Fitting a nanobody to a bacterial ArsR-type protein

How can a binder cover a surface where proline, leucine and alanine lie among charged and polar side chains? Burying nonpolar groups is favorable, but stripping water from their polar neighbors has a cost. This is the problem posed by a mostly helical site on our target, a bacterial HTH arsR-type domain-containing protein. All structures and binding effects here are computed, and none has been tested by experiment.

Target sequence: MQDTLSHIFFALSDPTRRSLLEALSRGDATVSDLASPLLKQMSLPAITKHIKVLVNAGLVTKSVDAQFRQCSINHEAFKDVTDWMEQYRLLWGERFDRLDAYLLNTSKQKDKSRHKETQTFKKRKS

Starting nanobody: QVQLQESGGGLVQPGGSLRLSCAASGSISGISIMGWYRQVPGKERELVATILLFGATNFADSARGRFTISRGNAKNTVYLQMNNLKPEDTAVYYCWSAYIGRGSSETWGQGTQVTVSS

Folding the sequences together gives this model.
């Protein structure tokens, strides 16, 4: 049972995979192109595994032409993420309004802290 | 054209610490990996540590546990914190950077001397 958005977030949670996506955002590349400098950091099987996770999540496509095995970023796959983030961005706007209220309450909580020293039992379980 | 400028080398007693810095300038967009190599005269340069754009690190066995590598907030600076230094750590330390992907290339700094004298 697979949730597309969960696959994408799992793929994005790893810094190596984000570095690979950044490289592919600058242009298509073969597995060999991607691997060359990364071999300073990790083994070729590890690099191949990272690329496979990106392909399985739909974020990267490999060329069907076996001679050139190009990896490309799949811009369409990011639509699910951008749609979800837009919902979250709207909620974030509401949180800015709440942050302003919180900062006002922080000033009032300094006053309540002085009262709390004399009335501690009242503020339990609000 | 990427240019790398190292700093922070010097003379230190065994057991001491040094922090090397490397600032990248020029066409730094797209630098994917940075790191440090070192070279003792008469020997080949050897890897010390690498760090990816988003923070994943790797260390040579001789450095693991004693050295740490990090990137600055602007991501165009890399630091090597070297602790518990030993005489065998004496070398010229070179900053290194590379692009990952098509047309990948690497750039080297001019090096900074680290001397651990007993």
């Amino acid at each position: 049972m697979q949730d597309t958005l969960s696959h994408i977030f799992f793929a994005l949670s790893d810094p190596t995979r984000r570095s690979l996506l950044e490289a592919l955002s600058r242009g298509d590349a073969t597995v060999s192109d991607l691997a060359s400098p990364l071999l300073k950091q990790m083994s070729l099987p590890a690099i191949t595994k990272h690329i496979k996770v990106l392909v399985n999540a739909g974020l990267v496509t490999k060329s069907v032409d076996a001679q050139f095995r190009q990896c490309s970023i799949n811009h369409e796959a990011f639509k699910d993420v951008t749609d979800w983030m837009e919902q979250y961005r709207l909620l974030w706007g509401e949180r800015f309004d709440r942050l302003d209220a919180y900062l006002l309450n922080t000033s009032k909580q300094k006053d309540k802290s002085r009262h709390k020293e004399t009335q501690t039992f009242k503020k339990r379980k609000s | 054209q990427v240019q790398l400028q190292e700093s922070g080398g010097g003379l230190v007693q065994p057991g001491g610490s040094l922090r090397l810095s490397c600032a990248a300038s020029g066409s730094i967009s797209g630098i994917s990996i940075m790191g440090w190599y070192r070279q003792v005269p008469g020997k080949e340069r050897e890897l010390v540590a690498t760090i990816l754009l988003f923070g994943a690190t790797n260390f040579a066995d001789s450095a693991r546990g004693r050295f740490t590598i990090s990137r600055g907030n602007a991501k165009n600076t890399v630091y090597l914190q070297m602790n518990n230094l030993k005489p065998e750590d004496t070398a010229v330390y070179y900053c290194w950077s590379a692009y990952i992907g098509r047309g990948s290339s690497e750039t080297w700094g001019q090096g900074t001397q680290v001397t651990v004298s007993s």

Numbering runs sequentially along each chain, with no antibody scheme. Each variant is made from the parent sequence, the best design so far, and compared with it. Target residues are marked as such; all others are the nanobody's.

1. What happens if we combine Leu52→Phe and Asn58→Leu in CDR2 with Ile100→Tyr in CDR3? Result: Predicted affinity decreases sharply. In the parent sequence, Leu52 and Ile100 both lie against target Leu38, and Asn58 hydrogen-bonds to the backbone of target Lys40. The variant cannot be placed reliably. Two new rings may crowd the interface, but no single edit can be blamed.

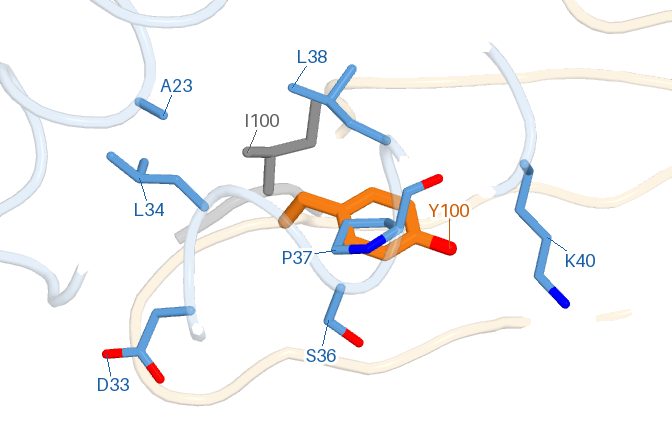
Ile100→Tyr is overlaid on the parent's pose, with the old side chain gray, the new one orange, and target residues including Ala23, Pro37 and Leu38 blue. Dashes in these pictures mark polar contacts in a single prediction; the discussion ignores those that don't recur across predictions.

2. What does Asn58→Phe do alone? Result: Predicted affinity is essentially unchanged, and the parent sequence stays. The ring rests on target Gln41 and Met42, but the hydrogen bond to target Lys40 disappears, as do those from Thr50 and Ala56 to target Gln41. Added packing plausibly offsets the lost polar contacts.

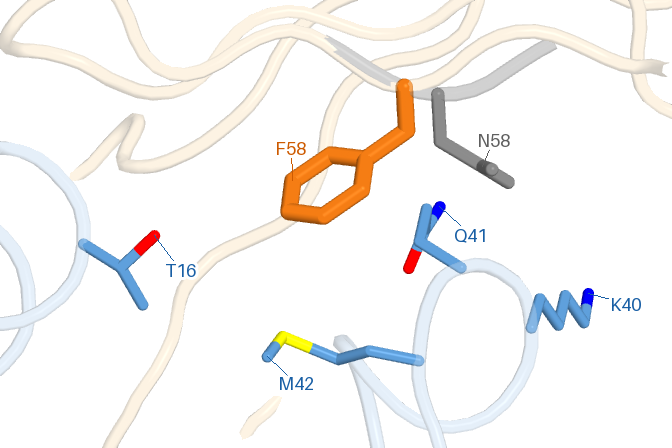
Asn58→Phe is shown with target Lys40, Gln41 and Met42.

3. How about Leu52→Val together with Ala98→Ile in CDR3? Result: This variant is predicted to bind far worse. Leu52 had reached target Thr16, Leu38 and Gln41, while Ala98 only grazed target Pro37. No dependable pose emerges, so the contacts cannot tell us which edit is responsible.

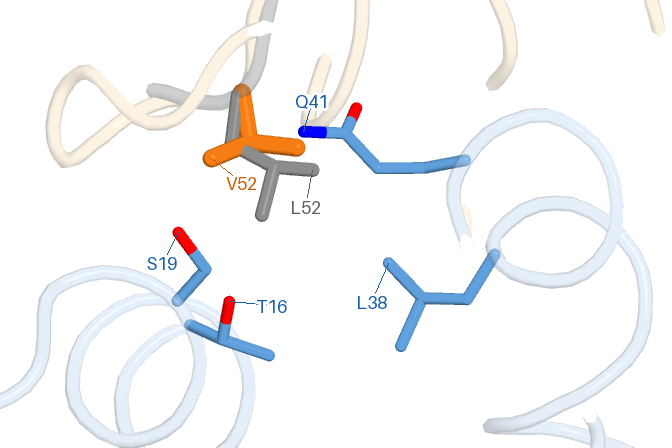
Leu52→Val is laid onto the parent's pose near target Thr16, Leu38 and Gln41.

4. What follows from Ser32→Asp in CDR1? Result: Predicted affinity increases. Serine's hydrogen bond to target Arg26 becomes a salt bridge. A carboxylate can accept hydrogen bonds from arginine while complementing its positive charge, which likely explains the gain, since no other contact changes. Asp32 enters the parent sequence.

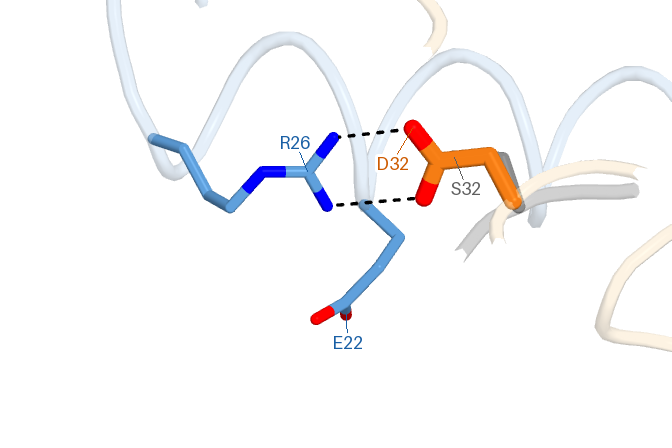
Ser32→Asp is shown with target Glu22 and Arg26.

5. And its CDR1 neighbor, with Ile33→Tyr? Result: Predicted affinity decreases greatly. Isoleucine only brushed target Pro37 and Gln41, whereas tyrosine presses against target Ser19 and Leu38. The nanobody shifts, however, and Leu52 leaves target Thr16, Leu38 and Gln41 for target Pro15. Tyr33 and Leu52 may be competing for space, at a cost that new hydrogen bonds from Tyr99 and Ser104 do not repay.

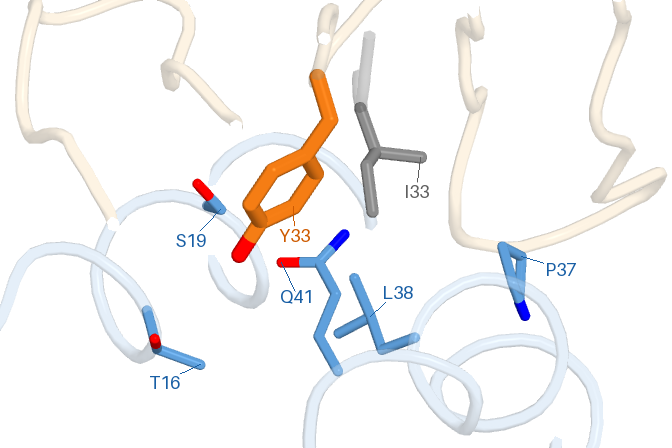
Ile33→Tyr appears beside target Ser19, Pro37 and Leu38.

6. What if Asn58→Phe is paired with Ser104→Asn in CDR3? Result: The pair is predicted to bind better, and both edits are carried forward. Phe58 again meets target Gln41 and Met42. Where serine had no lasting partner, Asn104 hydrogen-bonds to the backbone of target Asp33 and touches target Pro37. Tyr99 also gains a hydrogen bond to target Arg26. Variant 2 hints that the longer amide at 104 matters, although that edit is not tested alone.

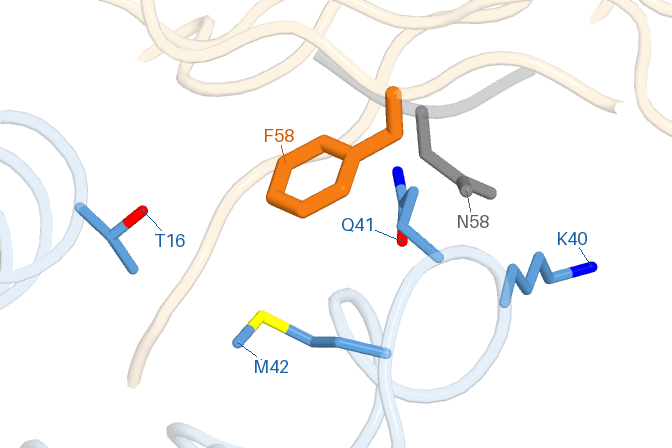
Asn58→Phe is drawn among target Thr16, Lys40, Gln41 and Met42.

7. How does CDR2 respond to Leu52→Thr and Leu53→His? Result: A large decrease in predicted affinity follows. Thr52 trades leucine's packing against target Thr16, Ser19 and Leu38 for a hydrogen bond to that serine. His53 keeps contact with target Glu22 and adds a hydrogen bond, while Phe58, Ile100 and Asn104 each give up a contact. New hydrogen bonds replace ones made with water, so they may yield too little to cover these losses.

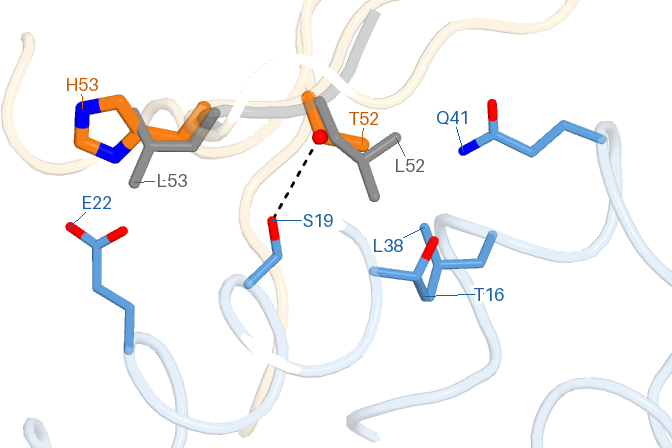
Leu52→Thr and Leu53→His are shown with target Thr16, Ser19 and Glu22.

8. What difference does a hydroxyl make, in Phe58→Tyr? Result: Predicted affinity holds about level, and Phe58 stays. Tyrosine still lies against target Gln41 but no longer reaches target Met42, and Trp96 parts from target Lys40. Those two contacts seem to count for little here.

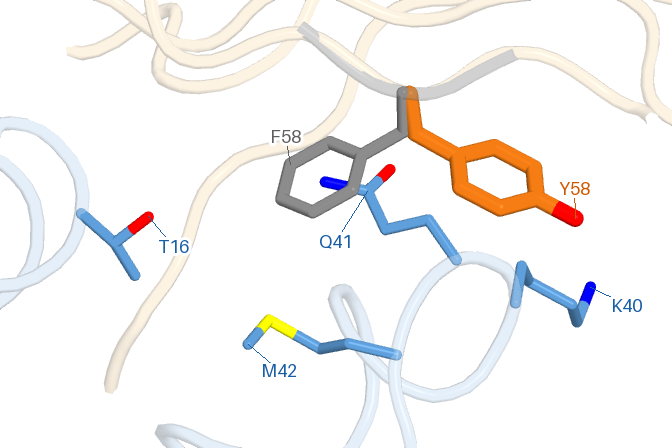
Phe58→Tyr is shown near target Lys40, Gln41 and Met42.

9. What comes of Ile33→Tyr with Thr50→Ser in CDR2? Result: The variant is predicted to bind much worse. Position 33 moves from target Pro37 and Leu38 to target Leu38 and Gln41. Ser50 touches that glutamine but lacks threonine's hydrogen bond to it, and Phe58 and Trp96 lose some packing. Trimming position 50 apparently does not make enough room for the ring.

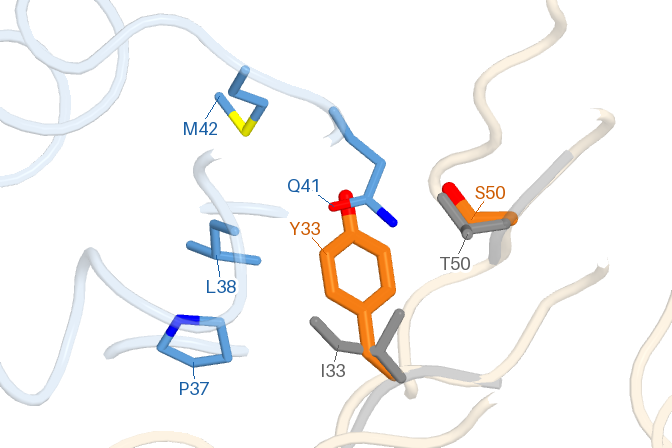
Ile33→Tyr and Thr50→Ser appear with target Pro37, Leu38 and Gln41.

10. Where do Asp32→Ser and Ile100→Leu take us? Result: Predicted affinity decreases steeply. The salt bridge to target Arg26 reverts to a hydrogen bond, undoing variant 4. Leu100 keeps target Pro37 and Leu38 but loses target Ala23 and Leu34, along with the backbone hydrogen bond to target Arg26. Leucine and isoleucine are isomers, so branching may matter here, though we cannot divide the loss between the edits.

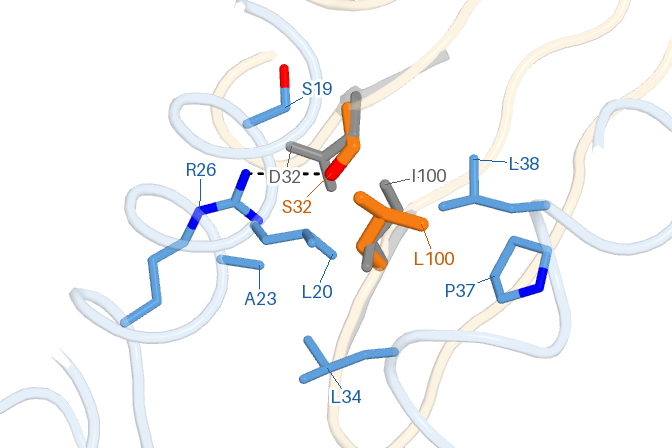
Ile100→Leu and Asp32→Ser are shown with target Ala23, Arg26, Leu34 and Leu38.

11. What should we expect from Ile33→Tyr, Thr50→Ser and Leu52→Gly together? Result: Predicted affinity increases, and all three edits join the parent sequence. Tyr33 covers target Ser19 and Leu38, which Leu52 used to touch, and Gly52 makes no persistent contact. Ser50 hydrogen-bonds to target Gln41. Framework Leu47 gains contact with target Gln41 and Glu106 with target Pro37, while Phe58, Trp96 and Asn104 lose contacts. Only Gly52 separates this variant from variant 9, so removing the leucine side chain turns the outcome around, probably by vacating space for tyrosine.

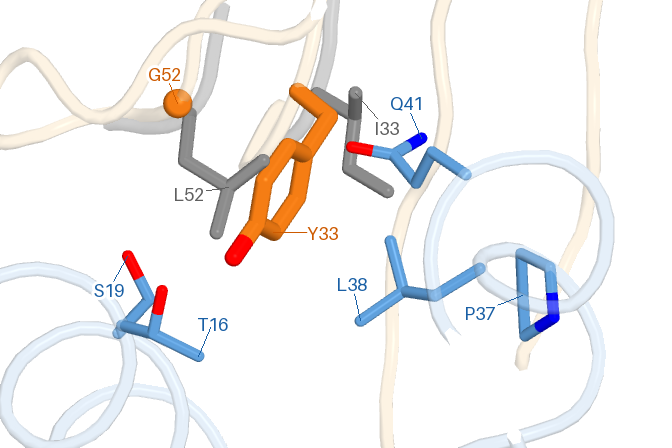
Ile33→Tyr and Leu52→Gly are shown with target Thr16, Ser19 and Leu38.

12. What is the effect of Phe54→Asp in CDR2 with Gly101→His in CDR3? Result: The nanobody is predicted to bind far worse. Phe54 had lain across target Pro15, Arg18 and Ser19, and Gly101 had hydrogen-bonded backbone to backbone with target Asp33. With no trustworthy pose, we can only infer that aspartate fails to replace the ring's broad surface, or that histidine disturbs the loop.

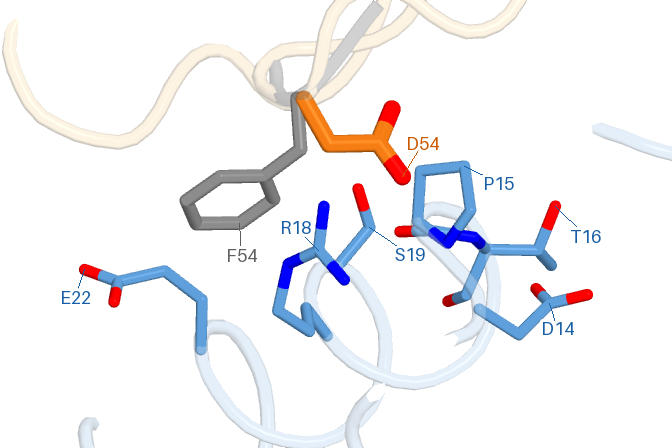
Phe54→Asp is superimposed on the parent's pose beside target Pro15, Arg18 and Ser19.

13. How do Phe58→Met and, in CDR3, Arg102→Glu fare? Result: Predicted affinity decreases markedly. In the parent sequence, Phe58 meets target Gln41 and Arg102 meets target Gly27. Glutamate might be repelled by nearby target Asp28 and Asp33, but the variant's placement is uncertain, and losing the ring could also contribute.

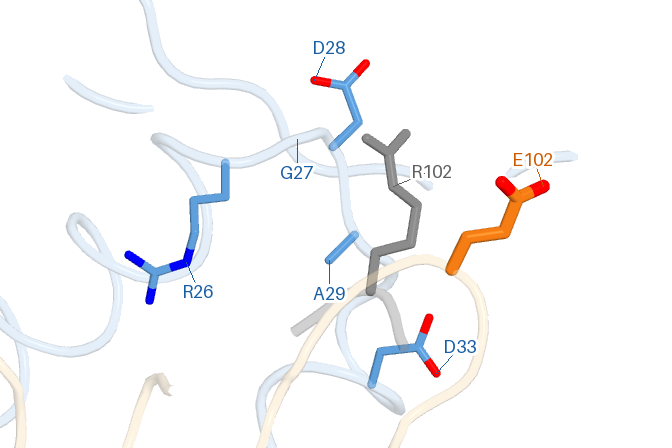
Arg102→Glu is shown with target Gly27, Asp28 and Asp33.

14. What about Ala56→Arg in CDR2 with Trp96→Met in the framework? Result: This pair is predicted to bind much worse. Ala56 had sat against target Pro15, whereas Trp96 only skimmed target Pro37 and Gln41. No convincing complex forms in the model. Arginine may be too bulky for alanine's place, or tryptophan may help support the nanobody's own structure.

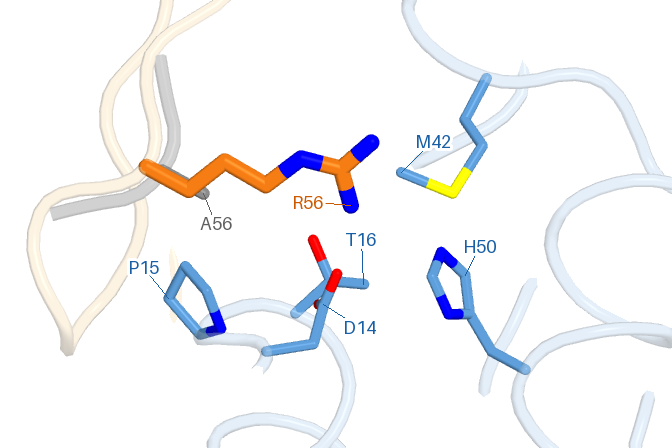
Ala56→Arg is laid onto the parent's pose near target Asp14, Pro15 and Thr16.

15. What do Tyr33→Ser and, in CDR3, Tyr99→Gly bring? Result: There is a large decrease in predicted affinity. The edits remove one ring from target Ser19 and Leu38, and another that both touched and hydrogen-bonded to target Arg26. The pose is unresolved, but a small serine alongside Gly52 would plausibly leave a hollow, and glycine at 99 could loosen the loop.

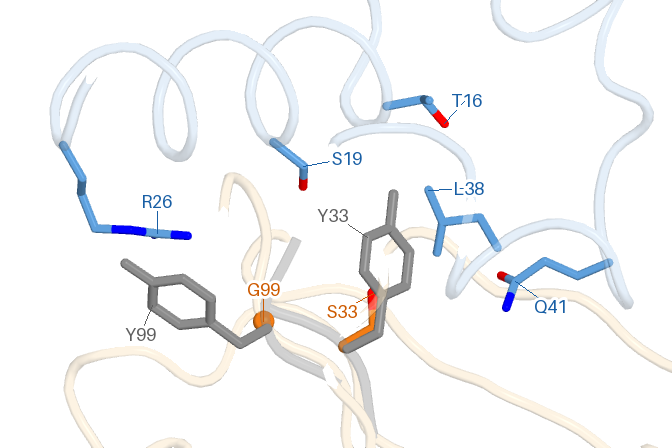
Tyr33→Ser and Tyr99→Gly are overlaid on the parent's pose with target Ser19, Arg26 and Leu38.

16. What happens with Phe54→Tyr and Tyr99→Arg? Result: The variant is predicted to bind about as well as the parent sequence, which is retained. Tyr54 preserves the packing against target Pro15, Arg18 and Ser19 and adds a hydrogen bond to target Glu22; Asn104 gains one to target Ser36. Arg99 still touches target Arg26, but exchanges a hydrogen bond for a close approach of like charges. Gains and costs may cancel.

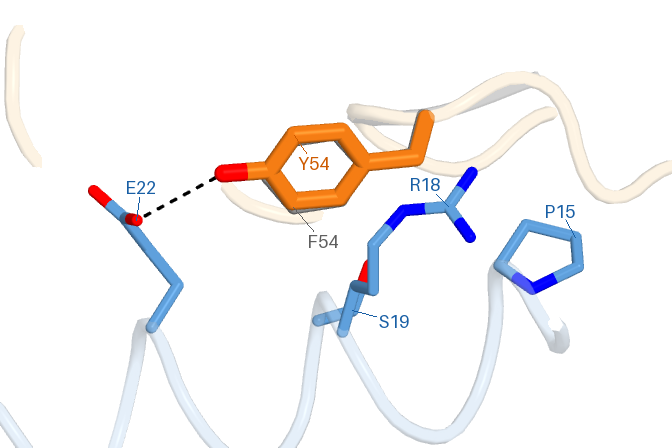
Phe54→Tyr is shown with target Pro15, Arg18, Ser19 and Glu22.

17. How does Tyr33→Ile with Ile100→Ala compare? Result: Predicted affinity decreases sharply. Tyr33 had covered target Ser19 and Leu38, and Ile100 target Ala23, Pro37 and Leu38. The variant has no reliable placement, but both edits remove bulk around that shared leucine, and Leu52 is no longer there to help. The patch is probably left underfilled.

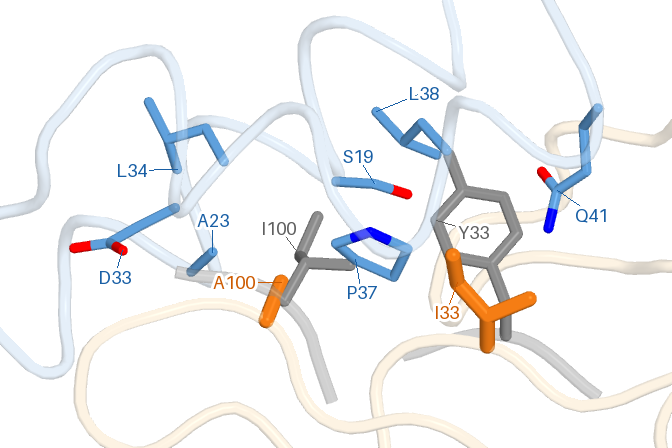
Ile100→Ala and Tyr33→Ile appear with target Ser19, Ala23, Pro37 and Leu38.

18. What if we make Ser50→Tyr, Phe58→Trp and Ile100→Phe? Result: The combination is predicted to bind far worse. Ser50 and Phe58 had both engaged target Gln41, while Ile100 occupied the nonpolar patch around target Leu38. All three side chains grow, so crowding is a reasonable guess, though there is no credible pose to check it against.

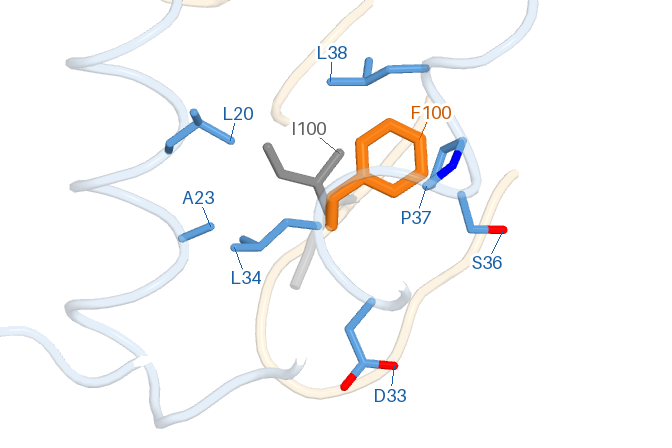
Ile100→Phe is superimposed on the parent's pose among target Ala23, Leu34, Pro37 and Leu38.

The best design overall is variant 11, which is predicted to bind far better than the starting nanobody. It carries Ser32→Asp, Ile33→Tyr, Thr50→Ser, Leu52→Gly, Asn58→Phe and Ser104→Asn.

Final sequence: QVQLQESGGGLVQPGGSLRLSCAASGSISGIDYMGWYRQVPGKERELVASIGLFGATFFADSARGRFTISRGNAKNTVYLQMNNLKPEDTAVYYCWSAYIGRGNSETWGQGTQVTVSS

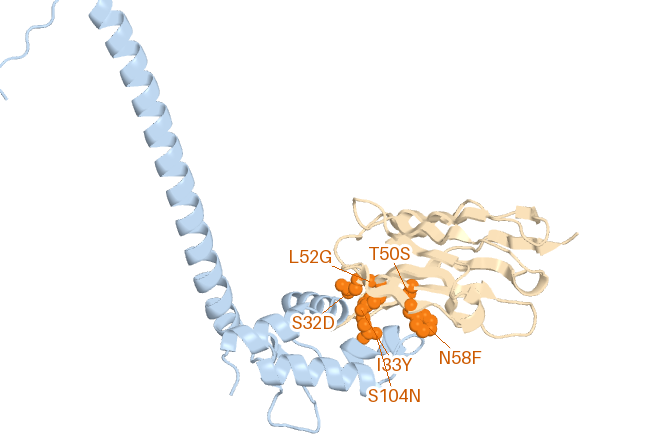
The whole final complex is shown with the target pale blue, the nanobody pale orange, and the side chains that differ from the start as orange spheres.

So what does this target want from a binder? The predictions favor an acidic side chain at 32 facing target Arg26, supported by Tyr99 and the backbone of Ile100. They favor isoleucine at 100 against target Ala23, Pro37 and Leu38, although every alternative there comes with other edits. Over target Ser19 and Leu38 they favor tyrosine at 33, provided it has room, as it appears to with Gly52 and Ser50.

Around this core, the models are consistent with an aromatic ring at 54 across target Pro15, Arg18 and Ser19, a small residue at 56, and asparagine at 104 by target Pro37. Target Gln41 is met by a small hydroxyl side chain at 50 and by a ring at 58, where the preference seems weak. The predictions argue against keeping Leu52 alongside Tyr33, and against combinations that enlarge several interface residues at once, strip away the contacting rings, or trade nonpolar packing near target Leu38 for extra hydrogen bonds.